Nanobody recognition of a Sphingobacterium DUF3127 protein

The surface that this nanobody covers on its target, a DUF3127 domain-containing protein from Sphingobacterium, is part strand and part loop, with nonpolar side chains lying among charged ones. None of the binders here has been made or assayed, and all structures and outcomes are computed.

Target sequence: MATTSFKGIVEKTEISNYGEGEKAGKRQSIVVMVPGWTDSYGEKKGPDEKFQIDQFNDNIEKNPITTSDIGRKIDVEVYLKGREFDRNDGGKGYAVGLNIKSFKLGDRLYDAPEVEEDDLPF

Starting nanobody: QWQLVESGGGLVQAGGSLRLSCTASGFTVSGVAMGWYRQTAGNEREWVAFIVGFDSTRYADSVKGRFTISRDNAKNTVYLQMNSLKPEDTAVYYCAADDFWSRSSDFYWGQGTPVTVSS

A model of the two together, with the target as the first chain:
Amino acid sequence: MATTSFKGIVEKTEISNYGEGEKAGKRQSIVVMVPGWTDSYGEKKGPDEKFQIDQFNDNIEKNPITTSDIGRKIDVEVYLKGREFDRNDGGKGYAVGLNIKSFKLGDRLYDAPEVEEDDLPF
Amino acid sequence: QWQLVESGGGLVQAGGSLRLSCTASGFTVSGVAMGWYRQTAGNEREWVAFIVGFDSTRYADSVKGRFTISRDNAKNTVYLQMNSLKPEDTAVYYCAADDFWSRSSDFYWGQGTPVTVSS
């Protein structure tokens, strides 16, 4: 299974539930911001980018990460999960999902924002 | 050797403005994460603002909308523009740098610049 690794900052996390009974599952989606940087020759190495990574079911509890970790450094290894889908124009589309293989949280660069009811996505 | 020198602190009336400066030597501010923290007597340092990468800025809820962090790469300087100052903004303000891309996790700190906001 294809994998890759990268470093960034935890920017957002959200847990969603699906299914019922013995088929119930959980998905945690985490947004990692990867800052652009300037090398030793003064050359910029791209813009700031944001990536969604996911973990599922028991892995959420085995490797806990919550809204209190927003603003922390993260080193992550992900599986590259390919998907093909039908487009509205009749052609094929292709997407990649980033599923967490492993991660390590580092130091906090800024404090997590306070979460209030009017800041919730709904 | 990495050094950070803050300036621009002082006494100001409530509702007033100050601009703090943090000039770096030994590294470029565009290659690191930069932040401002503040501390009152008897309390832990409190995060105020942070700038990293190309244009990513973050602010503590208590200062959002009043304070602005910015960077002047040509002067190797990071600024904190503080508007609509309140007495509770009274603190010693510290500039901090983190080399995001290295394995080091320690911040480099300036000496601090005191800010007093009178009512």

Numbering is sequential along each chain, without an antibody scheme. The binder's CDR2 loop hydrogen-bonds to target D48, CDR3 meets target K73, and both rest against target P35 and L109. Framework residue W47 lies against target Y110 and D111. Each round edits the baseline, the best design so far, and is judged against it.

Round 1 makes the edits V52F/W101L. Both old residues, V52 in CDR2 and W101 in CDR3, touch target P35, and W101 also meets target W37. Predicted binding is much weaker. No reliable pose emerges, though crowding at one position or lost packing at the other could be responsible.

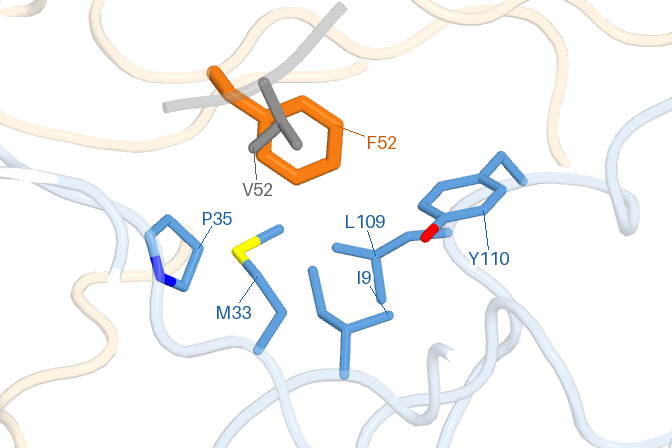
V52F near target I9, M33, P35, L109 and Y110, with the old side chain gray, the new one orange and target residues blue. These views use one predicted model apiece and draw its polar contacts as dashes; the text goes by what most predictions agree on, which may be fewer bonds.

In round 2, W101R puts a cation in place of the ring lying against target P35 and W37. The variant is a poorer predicted binder. Its placement is uncertain, but arginine probably substitutes badly for the packing that tryptophan provides in this baseline.

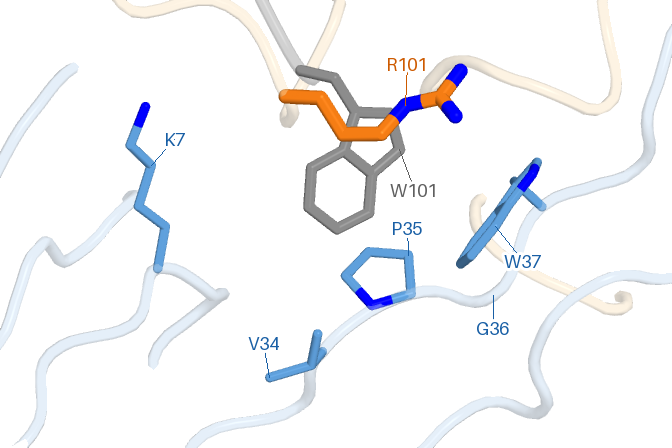
W101R beside target K7, P35 and W37.

Round 3 alters CDR2 with S56I/R58H. S56 hydrogen-bonds to target D48, while R58 forms a salt bridge with target E11 and both bonds to and leans on target Y110. The pair is far inferior by the score and yields no dependable pose. Losing the hydroxyl, the long cation or both may explain this.

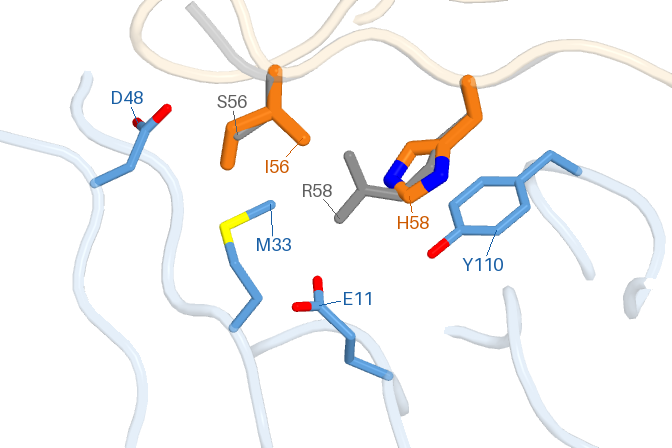
S56I/R58H laid onto the baseline pose, with target E11, M33, D48 and Y110.

Round 4 takes W101L alone, again replacing the contact with target P35 and W37. Predicted binding is much weaker, so this edit could by itself account for round 1. The complex cannot be modelled confidently, but nonpolar character alone seems insufficient to replace the broad indole ring.

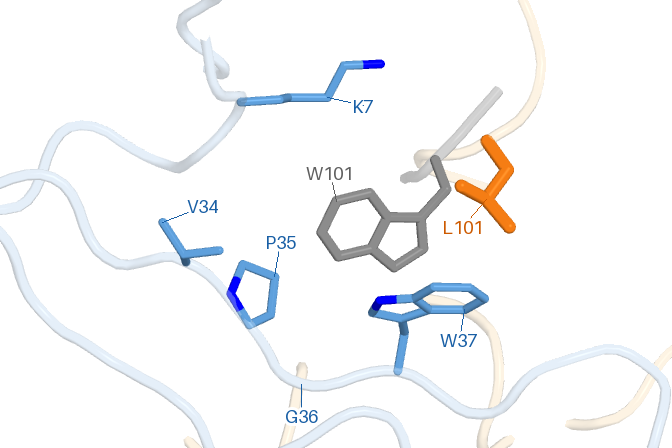
W101L laid onto the baseline pose, near target K7, P35 and W37.

Round 5 combines F54P/F100W. In CDR2, F54 rests on target K44 and bonds to target D48 through its backbone; in CDR3, F100 touches target K7, G8, I9, P35, K73 and L109. The result is a much poorer predicted binder with no settled pose. Proline lacks an amide hydrogen and restricts the backbone, which might disrupt bonding to D48, although the edits are not separated.

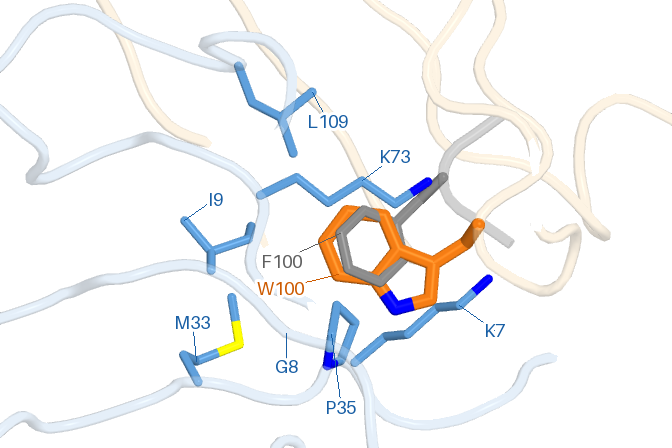
F100W among target K7, I9, P35, K73 and L109.

In round 6, D98E/S102R changes CDR3, where D98 pairs with target K73 and touches target L109, and S102 grazes target K7. Predicted binding is weaker, and the geometry is unresolved. A longer acid might misalign the salt bridge, or nearby target lysines might repel the arginine.

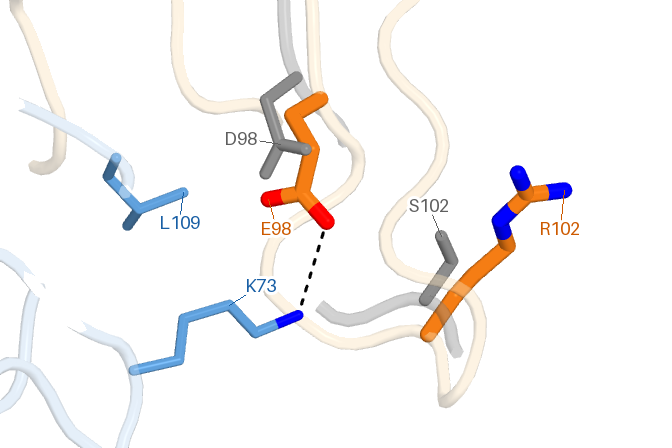
D98E/S102R with target K73 and L109.

Round 7, S56K/F100K, replaces the serine bonded to target D48 and the ring set among target I9, P35 and L109. By the score, the variant is far inferior. There is no trustworthy pose; a lost hydroxyl and added positive charge near target K7 and K73 are both plausible causes.

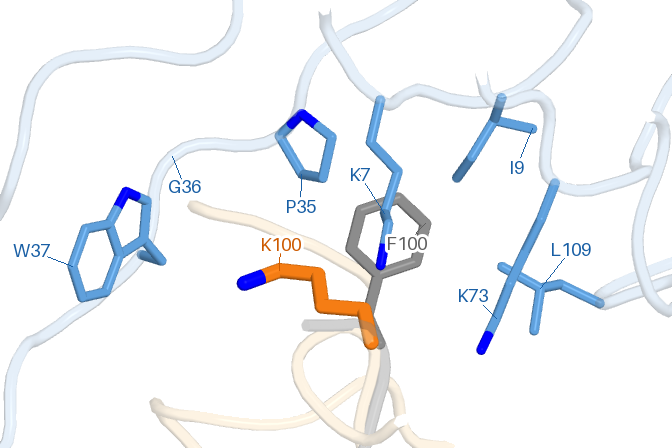
F100K laid onto the baseline pose, near target K7, I9, P35, K73 and L109.

Round 8, still working from the starting design, applies F54T to the residue touching target K44 and D48. Predicted binding is stronger, and F54T enters the baseline. Threonine keeps those contacts, meets target G36 and adds hydrogen bonds to the side chain and backbone of D48. Its small hydroxyl-bearing side chain appears to suit this polar loop, even though binder W101 loses contact with target W37.

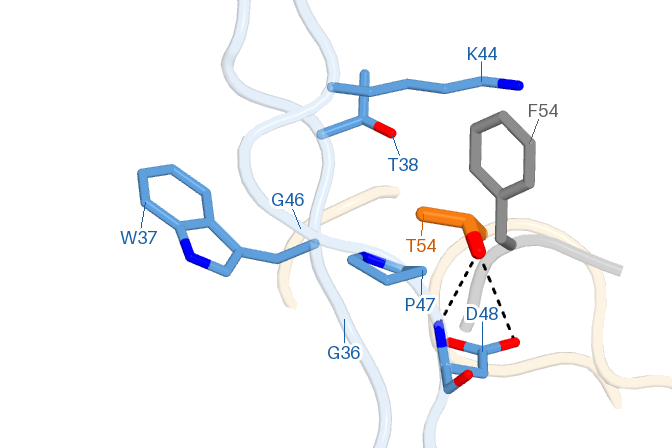
F54T beside target G36, T38, K44 and D48.

In round 9, D99E lengthens a CDR3 acid that only brushes target K73. Predicted binding is essentially unchanged, and the edit is not kept. Glutamate is just as marginal to the interface, which probably explains the indifference.

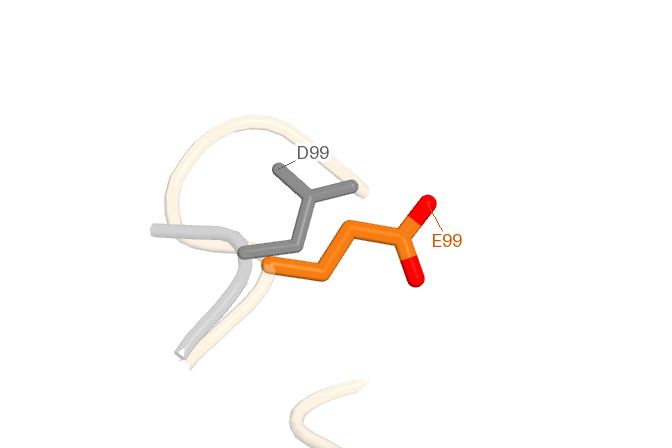
D99E, with no target residue near enough to draw.

Round 10 adds a methyl group through G53A, at a CDR2 glycine lightly touching target P35, G36 and D48. This is a much poorer predicted binder, and it cannot be placed reliably. Such light contacts do not explain the loss; the loop may need glycine's small size or backbone freedom.

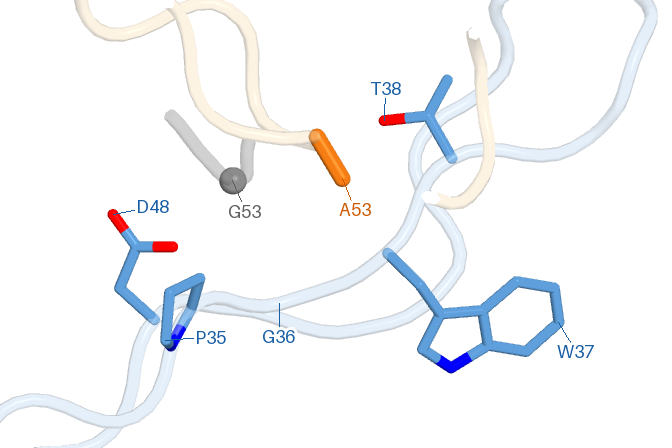
G53A near target P35, G36, T38 and D48.

Round 11 brings V52F/T54G to the valine on target P35 and the threonine bonded to target D48. The variant is inferior by the score. F52 reaches target I9, M33 and Y110 as well as P35, and the binder's backbone bonds to target G36, T38 and K44. However, positions 54 and 55 lose bonds to D48, and binder F50 leaves I9 and Y110. The new contacts apparently fail to repay those displaced.

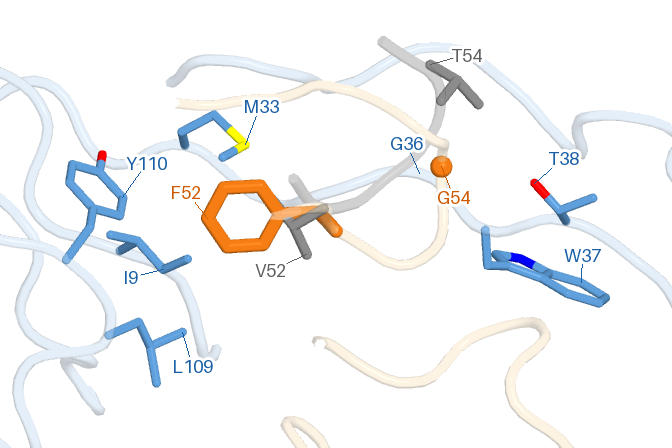
V52F/T54G with target I9, M33, G36, T38 and Y110.

In round 12, F100I shrinks the side chain spanning target K7, G8, I9, P35, K73 and L109. The two designs are about level by the score, so the baseline stands. Isoleucine retains only P35, but binder W101 now rests on K7 and the backbone of binder S104 bonds to K73, which may compensate.

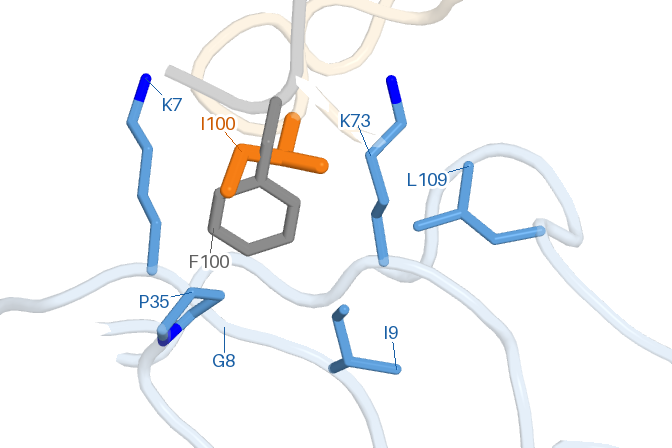
F100I among target K7, I9, P35, K73 and L109.

Round 13, F100W/R103I, enlarges that same ring and replaces a CDR3 arginine with no lasting target contact. The variant is a better predicted binder, and both edits carry forward. W100 sits on target K7, G8 and P35, while binder W101 leaves P35. I103 lies across target strand residues K73, I74, D75, K104 and G106, and the CDR3 backbone gains bonds to K73. Covering this additional surface with a nonpolar side chain is a likely benefit, but neither edit is isolated.

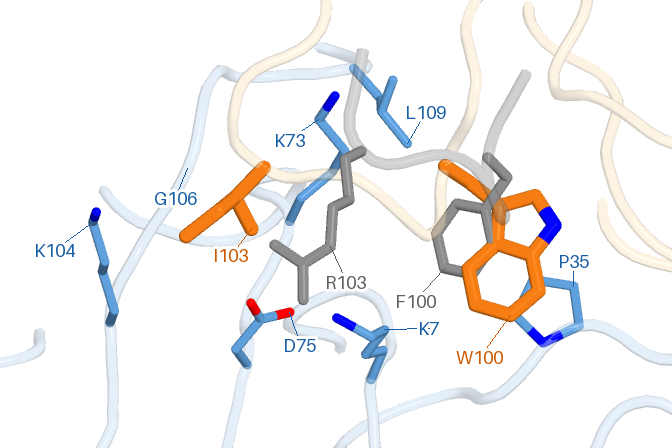
F100W/R103I with target K7, P35, K73, D75, K104 and G106.

Round 14 makes S102D at a residue whose backbone now bonds to target K73. Predicted binding is stronger, and the baseline takes the edit. That bond persists, while binder A33 and Y37 lose contacts with target L109 and binder D99 loses its bond to K73. The contacts do not explain the gain, though attraction to nearby target lysines might.

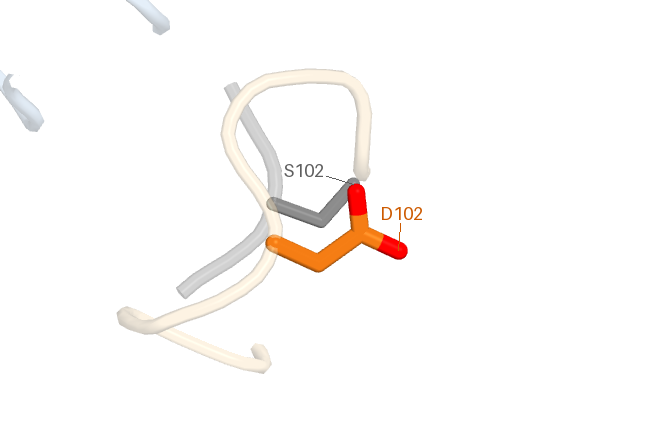
S102D, with no target residue within drawing range.

In round 15, G53E/R58Y replaces the glycine near target D48 and the arginine that pairs with target E11, rests on Y110 and lies near the like charge of K50. Predicted binding is much weaker, with no credible pose. A bulky acid beside D48, the loss of the salt bridge or both could be at fault.

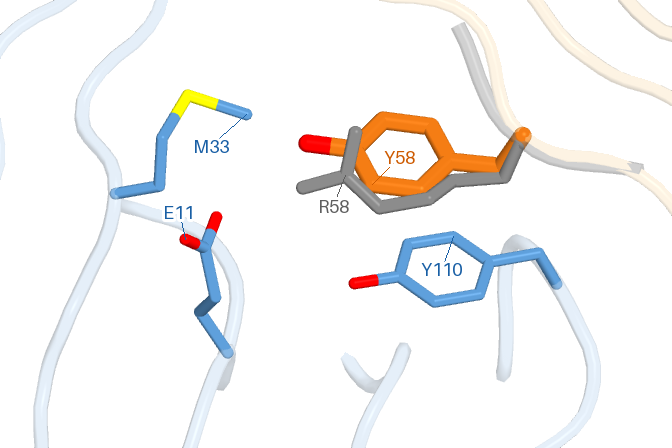
R58Y laid onto the baseline pose, with target E11, M33 and Y110.

Round 16 applies W101R/F107H to CDR3, where W101 now only skims target K7 and F107 rests on target L109. The pair is superior by the score and is kept. The new residues preserve those contacts, binder A33 regains L109, and binder T54 reaches target W37 and T38. Unlike in round 2, arginine displaces no packing on target P35 or W37, which may be why it is tolerated. Neither edit can be credited alone.

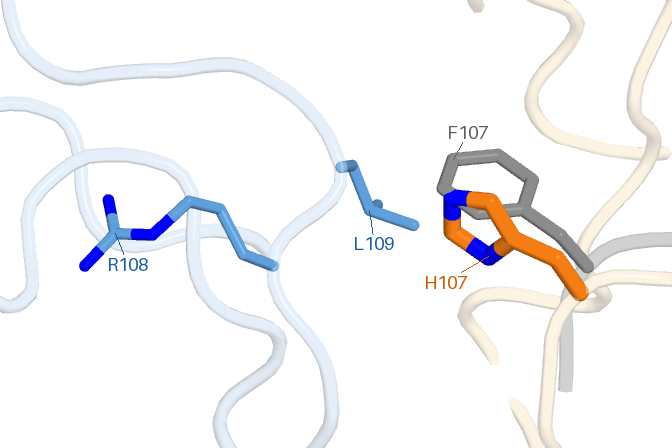
F107H beside target R108 and L109.

The best design overall carries F54T/F100W/W101R/S102D/R103I/F107H. It is a far better predicted binder than the start, with a confidently modelled interface.

Its sequence: QWQLVESGGGLVQAGGSLRLSCTASGFTVSGVAMGWYRQTAGNEREWVAFIVGTDSTRYADSVKGRFTISRDNAKNTVYLQMNSLKPEDTAVYYCAADDWRDISSDHYWGQGTPVTVSS

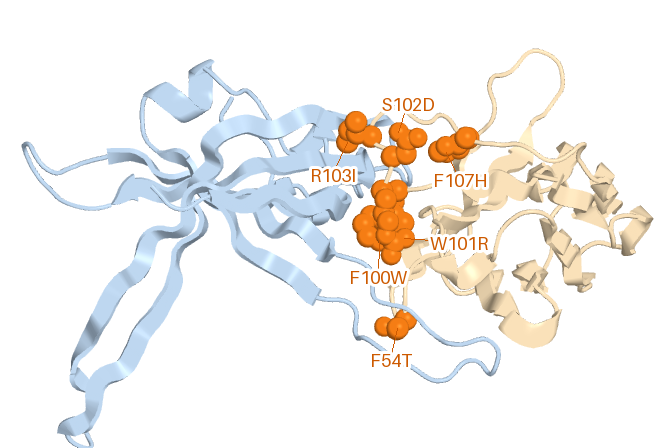
The whole final complex, with the target pale blue, the binder pale orange and side chains that differ from the start as orange spheres.

In CDR2, the predictions favor small residues facing target D48: glycine at 53 and hydroxyl groups at 54 and 56. They also favor keeping binder V52 against target P35 and binder R58 paired with target E11, although positions 52, 56 and 58 are varied only in paired edits. Binder A33, W47, F50 and H107 together cover target L109 and Y110.

In CDR3, the favored combination has a nonpolar residue at 100 on target P35, isoleucine at 103 across the target's strands, and aspartates at 98 and 102 near target K73. Position 101 depends on its surroundings, preferring tryptophan while it lies against target P35 and W37 and accepting arginine in a design where those contacts are gone. The predictions argue against enlarging binder G53 and, less directly, against proline at 54, lysine at 56 or 100, and trading the hydrogen bonds to target D48 for extra bulk nearby.